A proline at the start of a short helix near the C terminus marks this site on NusB, a transcription antitermination protein from Burkholderiales. The binder was a nanobody, numbered here sequentially along its chain. Every structure and binding outcome below was predicted by computer rather than measured.

Target: MSQKSARRRAREYALQGLYQWLLSQEESGVVNAHIRSTVGFEKADSGHFDLLLSGAINQAETLRELFGPFIDRPVTELSPVEHAILLFATYELVNCAEIPYKVVINEAVEVAKQFGGTDGFKYVNGVLDQVAAQVRPLEFRK

Starting binder: DVQLVESGGGLVQPGGSLRLSCAASESLLNMPIMAWYRQGPGEQRELVAVIVIGGVPQYADSVKGRFTISRDNAKNMVYLLMSNLRPEDTAVYYCNRLNGTPWGQGTQVTVSS

This is the structural model for those sequences.
């Protein structure tokens, strides 16, 4: 798929950065610099990448509180891929109102299909649907 | 149970402005999604504005561009700045956690033509 959007690439890199952050506990600036050095990063929307990575790291506890009621296990038992996707997608739902919630969820599901386990995307989809109902109640009315 | 006390309502002319306040009895850091609702005469309570901690506010179409919700986590206060008020904005206004209970007494806003 040679026509992947710059914004979708930004989400994929945000996943990689958050995955690294969850495992390493390095500062967001160190993670940012590392991901930006990846061959092919220049094709990504770097502004959106910066937004998702730093926003999810800086607000991680709040984001966990937002999706926490809808996960079936403690946050510490989420796979790092699932955890990272829930962080950046919840951040996008809360902070990027110009992006319809269905697009946010669809993009998160696509990232989960590409980087996650066999059925992880279904789990991600189910959790984010409930988060969207809570954080986008005026958009999610149906 | 969290206690939420609304204030700042009153009688205003069309085109006027009011700032509603909501004082919470607990830290707003424990209430990440706060909202303003309103209930007009004979109507069901409706969601007017929502603010997620750290996030961008959301508004019902009927008030978008005229109302501004904000939160001051340090003071445990939520605000609704209402401008360019119309008679149809007449209602009792309530703040709450999204889908929260119990409800406070609310504050009456009356826009008289």

In the starting model, the target's Pro137 lay against binder Leu47, Val50 and Leu98, while its Leu66 met binder Pro32, Ile33 and Val52. Binder Val56 made a backbone-to-backbone hydrogen bond with target Val94. Each trial mutated the running best, initially the starting binder, and was compared with it.

## Trial 1

In p.Val50Ala/p.Tyr59Phe/p.Leu98Tyr, two of the replaced residues had rested on target Pro137, with Leu98 also reaching target Gln134. Tyr59 had only grazed target Leu138. The variant's predicted affinity decreased sharply, and no reliable binding pose emerged. Shrinking one neighbour of the proline while enlarging another may have spoiled the fit, though no single mutation could be blamed.

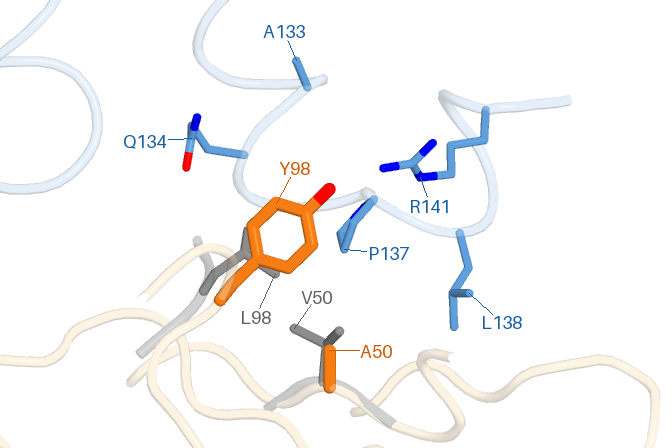
Close-up of p.Val50Ala/p.Leu98Tyr near target Gln134, Pro137 and Leu138, with old side chains in gray, new ones in orange and target residues in blue. Only one of the repeated predictions is pictured each time, with dashes for its possible hydrogen bonds; the text goes by what most predictions agree on, which may be fewer bonds.

## Trial 2

The set p.Tyr59Leu/p.Leu98Lys/p.Thr101Gly changed the residue grazing target Leu138, the leucine on target Gln134 and Pro137, and a CDR3 threonine with no lasting contact. With these included, the binder was predicted to outbind the running best, and all three were carried forward.

Lys98 still lay on Pro137, plausibly through its hydrocarbon stem, while Leu59 and Gly101 added no contacts. Binder Asn99 gained a hydrogen bond to Gln134, and binder Gln58 lost its packing on target Arg136. The new bond may have helped, but the mutations' contributions could not be separated.

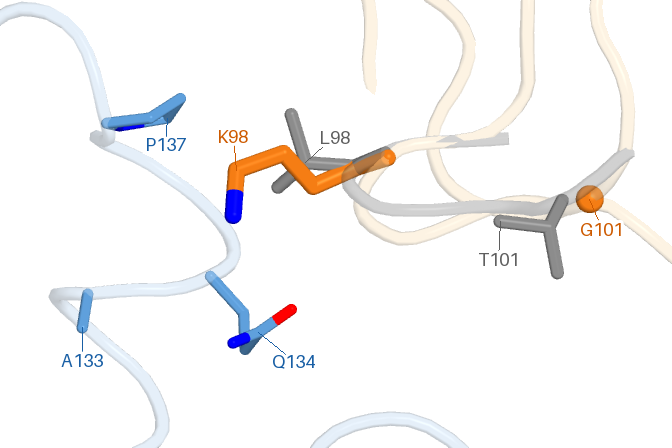
Close-up of p.Leu98Lys/p.Thr101Gly with target Gln134 and Pro137.

## Trial 3

Before p.Gly55Trp/p.Lys98Leu, the CDR2 glycine had brushed target Val94 and Asn95, and the lysine had lain on target Pro137. The variant was classed as strongly affinity-lowering in prediction and had no dependable pose. Leucine had already served at position 98 in the starting binder, so the bulky tryptophan was the likelier cause.

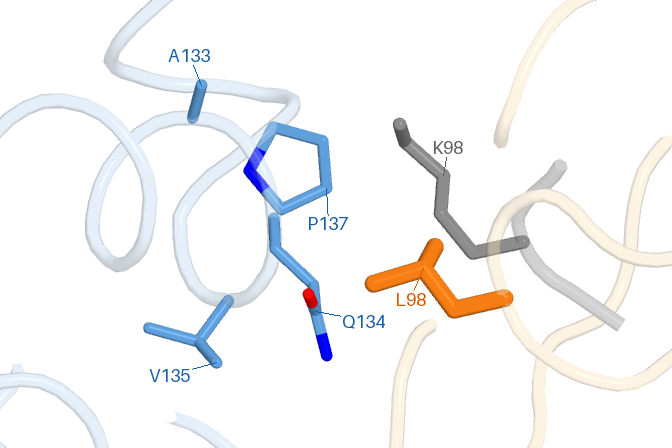
Close-up of p.Lys98Leu with target Gln134, Val135 and Pro137.

## Trial 4

The pair p.Pro32Phe/p.Gln58Tyr replaced a CDR1 proline, by now only skimming target Leu66, and a CDR2 glutamine hydrogen-bonded to the backbone of target Val135. Much weaker binding was computed, and the binder could not be placed with confidence. Either ring might have been too large, and tyrosine may have been unable to reproduce the glutamine's bond.

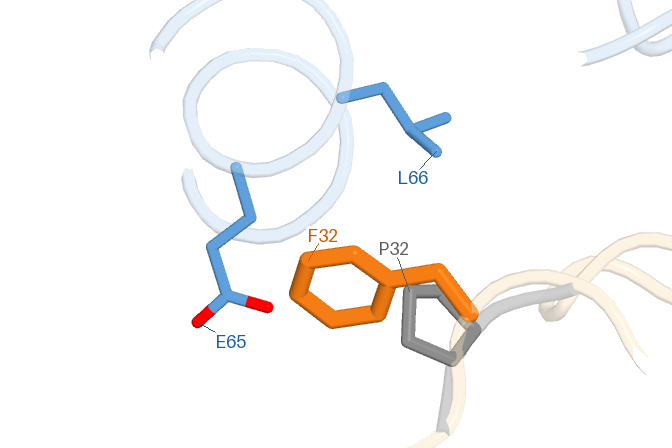
Close-up of p.Pro32Phe near target Glu65 and Leu66, with the variant laid onto the earlier design's pose.

## Trial 5

In p.Pro32Tyr/p.Ile33Ser, the proline skimming target Leu66 was changed along with the isoleucine that sat against Leu66 and target Gln134. Predicted affinity decreased steeply, with no trustworthy pose. Serine would offer little nonpolar cover for Leu66, although the neighbouring tyrosine could equally have been responsible.

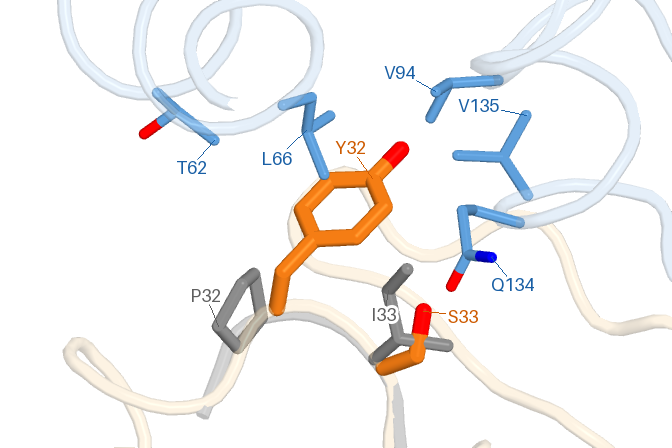
Close-up of p.Pro32Tyr/p.Ile33Ser near target Leu66 and Gln134, with the variant overlaid on the earlier design's pose.

## Trial 6

The single mutation p.Gly54Thr altered a CDR2 glycine in light contact with target Gln59, Val94 and Asn95. With it, the binder was expected to underperform the running best.

Thr54 packed against Gln59, and binder Gln58 gained contact with target Arg136 and a hydrogen bond to the backbone of target Leu138. These additions did not explain the decline. A β-branched residue may have strained a loop shape that glycine adopts easily.

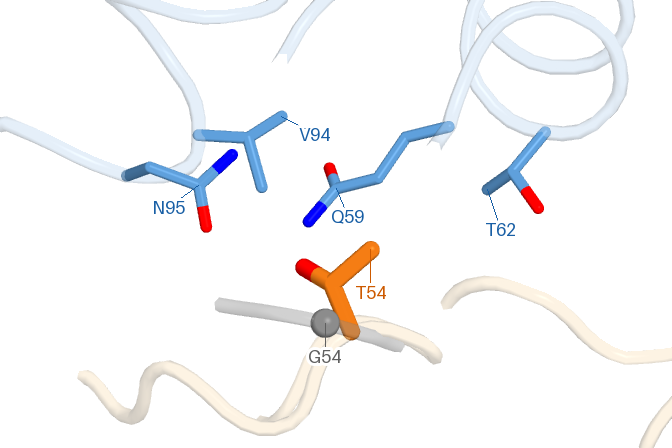
Close-up of p.Gly54Thr with target Gln59, Val94 and Asn95.

## Trial 7

With p.Val52Thr, a hydroxyl replaced one methyl group of the CDR2 valine nestled among target Leu66, Val94 and Val135. The variant was predicted to be roughly affinity-preserving and was not carried forward.

Thr52 stayed against Val94 and hydrogen-bonded to its backbone, but lost the other two contacts. Binder Ile33 traded target Gln134 for Val135, while binder Val56 and Gln58 picked up target Ala97 and Arg136, respectively. The new bond and packing probably just offset the lost nonpolar contact.

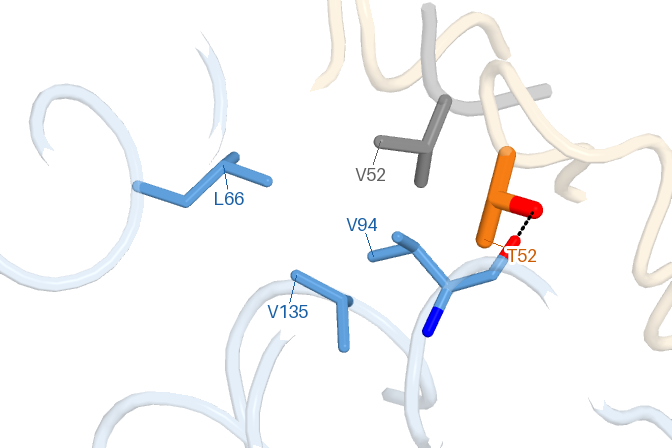
Close-up of p.Val52Thr with target Leu66, Val94 and Val135.

## Trial 8

The pair p.Val50Pro/p.Gly55Tyr changed the valine lying on target Pro137 and Leu138 and the glycine beside target Val94 and Asn95. Far weaker binding was computed, without a credible pose. Proline could have disrupted the strand leading into CDR2, and tyrosine could have crowded the loop's tip.

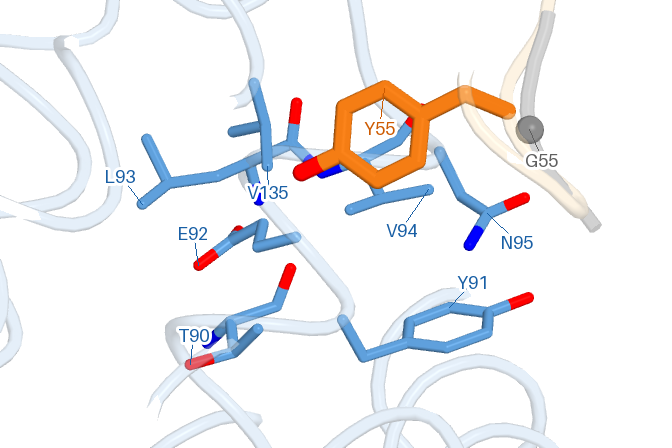
Close-up of p.Gly55Tyr near target Val94 and Asn95, with the variant superimposed on the earlier design's pose.

## Trial 9

In p.Val50Thr/p.Gly54Ala, the valine on target Pro137 and Leu138 became polar, and the glycine near target Gln59, Val94 and Asn95 gained a methyl group. Predicted affinity decreased greatly, and no pose was reliable. Burying a hydroxyl against nonpolar residues may have been costly, as may restricting the loop, but this pair did not separate the two effects.

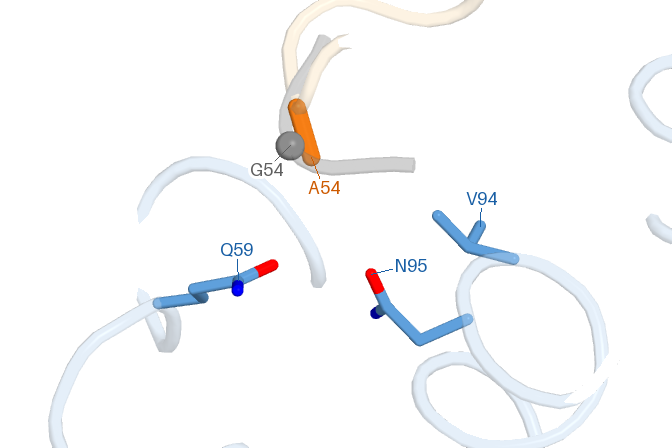
Close-up of p.Gly54Ala with target Gln59, Val94 and Asn95.

## Trial 10

On its own, p.Gly55Asn replaced the glycine that brushed target Val94 and Asn95. With it included, the binder was predicted to fall far behind the running best.

Asn55 made no persistent contact, and binder Val52 came off target Leu66. This outcome came despite binder Gln58 gaining target Arg136 and binder Asp61 forming a salt bridge with target Lys142. Even a modest side chain here apparently shifted CDR2 away from its nonpolar seat.

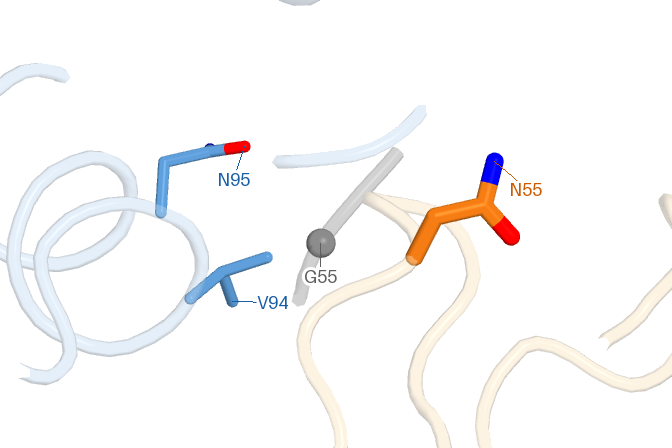
Close-up of p.Gly55Asn with target Val94 and Asn95.

## Trial 11

Both residues replaced in p.Ile53Trp/p.Gly54Pro had lightly touched target Gln59 and Val94, with the isoleucine also near target Thr62 and the glycine near target Asn95. The prediction marked this variant as strongly affinity-lowering.

Trp53 only skimmed Thr62 and target Leu66, Pro54 pressed on Gln59 and Thr62, and binder Gln58 regained target Arg136. Neither new residue reached Val94, suggesting that bulk, rigidity or both had displaced the loop tip.

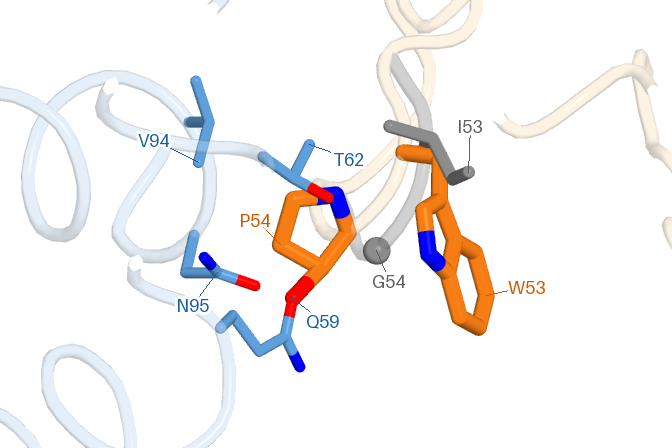
Close-up of p.Ile53Trp/p.Gly54Pro with target Gln59, Thr62, Val94 and Asn95.

## Trial 12

The mutation p.Asn99Arg lengthened the CDR3 residue hydrogen-bonded to target Gln134. Essentially unaltered binding was computed, and the running best stayed in place.

Arg99 instead bonded to the backbones of target Glu65 and Leu66 and lay against target Pro69. The salt bridge from binder Asp61 to target Lys142 also appeared. One set of polar contacts seemed to have been exchanged for another of similar worth.

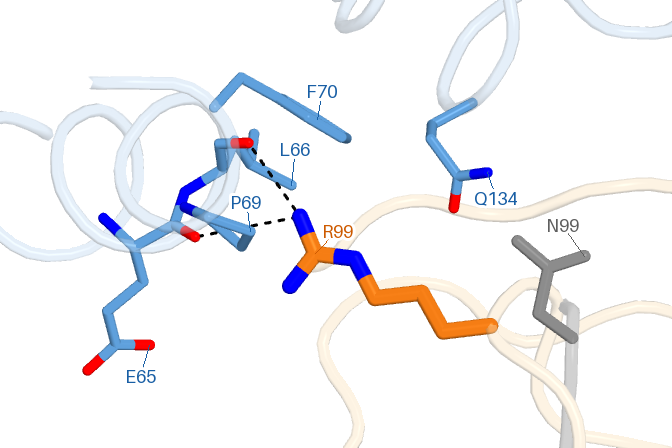
Close-up of p.Asn99Arg with target Glu65, Leu66, Pro69 and Gln134.

## Trial 13

In p.Gly55Asp/p.Lys98Pro, the glycine next to target Val94 and Asn95 was replaced together with the lysine on target Pro137. Predicted affinity decreased heavily, and the pose was left uncertain. Losing Gly55 could have been enough, judging by trial 10, though proline may also have distorted CDR3.

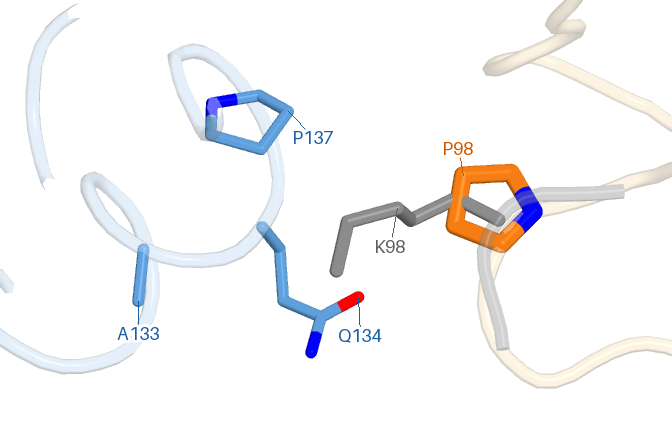
Close-up of p.Lys98Pro with target Gln134 and Pro137.

## Trial 14

The set p.Ile53Val/p.Gly55Ser/p.Gln58Leu changed two residues at the fringe of target Val94 and the glutamine bonded to the backbone of target Val135. Carrying these, the binder was expected to trail the running best by a wide margin, and no convincing pose was found. Leucine cannot make that side-chain bond and Gly55 was again lost, so there were at least two plausible causes.

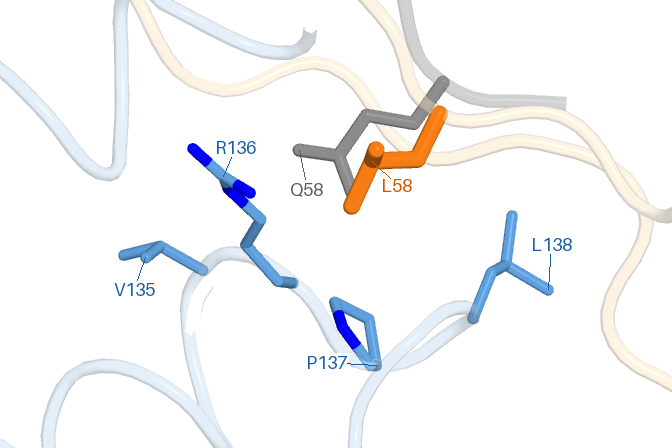
Close-up of p.Gln58Leu near target Val135, Arg136 and Leu138, with the variant placed on the earlier design's pose.

## Trial 15

All three residues replaced in p.Ile53Phe/p.Gly55Asn/p.Leu59Met had made only glancing contacts: Ile53 with target Gln59, Thr62 and Val94, Gly55 with target Val94 and Asn95, and Leu59 with target Leu138. The variant was predicted to be affinity-lowering.

Phe53 settled on Thr62, Asn55 again found no stable partner, Met59 stayed marginal, and binder Gln58 regained target Arg136. The decline was smaller than with p.Gly55Asn alone, so the other mutations may have partly compensated, perhaps through the ring's packing.

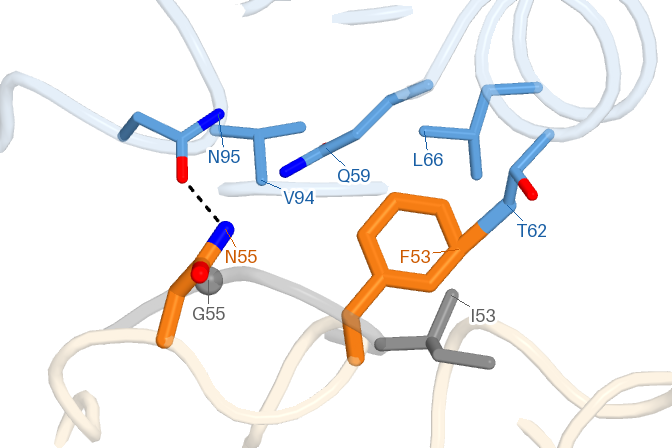
Close-up of p.Ile53Phe/p.Gly55Asn with target Gln59, Thr62, Val94 and Asn95.

## Trial 16

The single mutation p.Pro32Leu replaced the CDR1 proline that skimmed target Leu66. Tighter binding was computed, and the variant became the running best.

Leu32 packed against both Leu66 and target Glu65. Binder Ile33 gained target Val135, and binder Asp61 paired with target Lys142. Leucine probably had the reach and flexibility to cover nonpolar surface that proline left open. The aromatic residues tried here had fared badly, but always alongside another mutation.

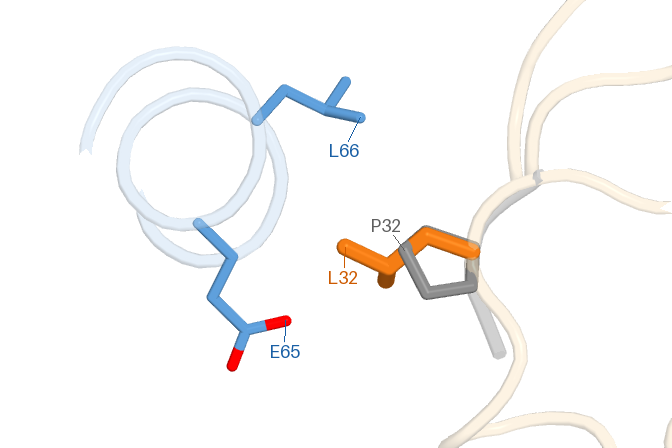
Close-up of p.Pro32Leu with target Glu65 and Leu66.

## Trial 17

Before p.Gln58Glu/p.Lys98Leu, the glutamine had bonded to the backbone of target Val135, and the lysine now lay on target Gln134 and Pro137. Predicted affinity increased, and both mutations were carried forward.

Glu58 packed on target Arg136 and Leu138 and hydrogen-bonded to the backbones of Leu138 and target Glu139, while Leu98 kept the lysine's contacts. Binder Val56 recovered its backbone bond with target Val94, and binder Ala60 met Leu138. Binder Ile33 lost Val135, Val50 lost Leu138, and Asn99 lost its bond to Gln134.

Exposed backbone NH groups at the start of a helix suit a carboxylate. That may have outweighed the like charges between Glu58 and Glu139 and between binder Lys64 and target Lys142, although the restored leucine could also have contributed.

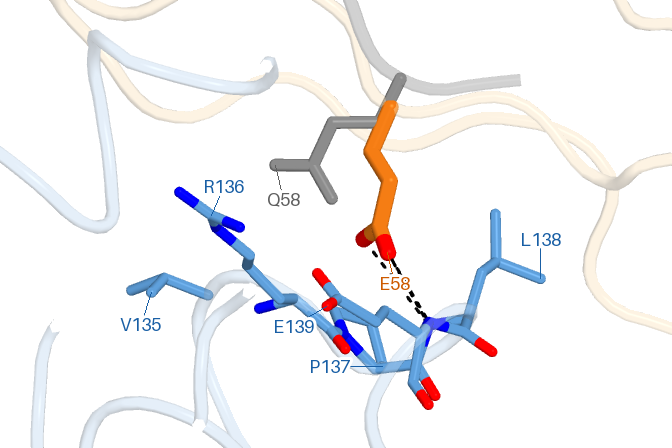
Close-up of p.Gln58Glu with target Arg136, Leu138 and Glu139.

## Trial 18

The mutation p.Glu58Tyr replaced the glutamate that lay on target Arg136 and Leu138 and bonded to the backbones of Leu138 and target Glu139. With it, the binder was predicted to underperform the running best severely, and no secure pose remained. The ring was probably too bulky and could not replace the carboxylate's bonds. Tyr58 might therefore also have accounted for trial 4.

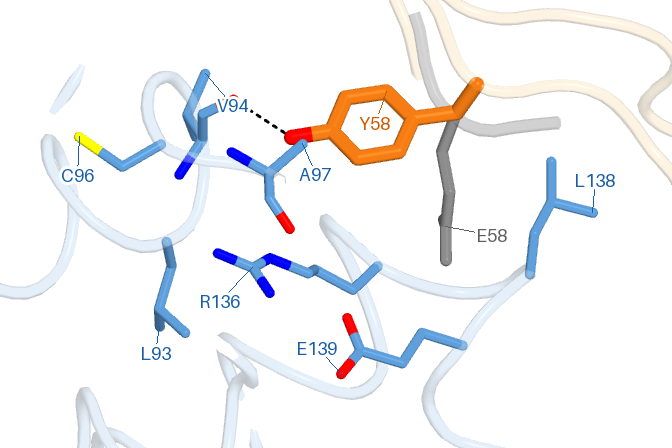
Close-up of p.Glu58Tyr with target Arg136, Leu138 and Glu139.

## What the predictions favored

The overall best was the trial 17 design, which differed from the start by p.Pro32Leu/p.Gln58Glu/p.Tyr59Leu/p.Thr101Gly. It was predicted to bind far better than the starting binder, with a confidently modelled interface.

Final binder: DVQLVESGGGLVQPGGSLRLSCAASESLLNMLIMAWYRQGPGEQRELVAVIVIGGVPELADSVKGRFTISRDNAKNMVYLLMSNLRPEDTAVYYCNRLNGGPWGQGTQVTVSS

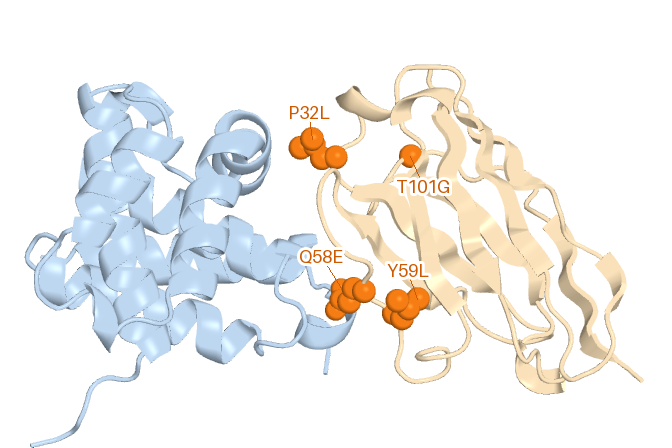
The whole final complex, with the target in pale blue, the binder in pale orange and side chains that differ from the start as orange spheres.

The predictions favored medium-sized aliphatic side chains on two nonpolar patches. Binder Leu32, Ile33 and Val52 covered target Leu66, with Val52 extending to target Val94 and Val135. Binder Leu47, Val50 and Leu98 surrounded target Pro137. Threonine was tolerated at position 52, as was lysine at 98.

At binder position 58, the best design used glutamate to engage the backbone of target Leu138 and Glu139. At the CDR2 tip, the predictions favored Gly54 and Gly55, with Gly54 bonding through its backbone to target Gln59 and Val56 pairing with the backbone of target Val94. The salt bridge from binder Asp61 to target Lys142 appeared in designs with better, similar and worse outcomes, so it was a poor guide.

The clearest things to avoid were replacing either glycine and placing tyrosine at position 58. Changes to Val50, serine at 33, proline at 98 and aromatic residues at 32 or 98 also appeared only in designs predicted to bind much more weakly, but none was tested alone.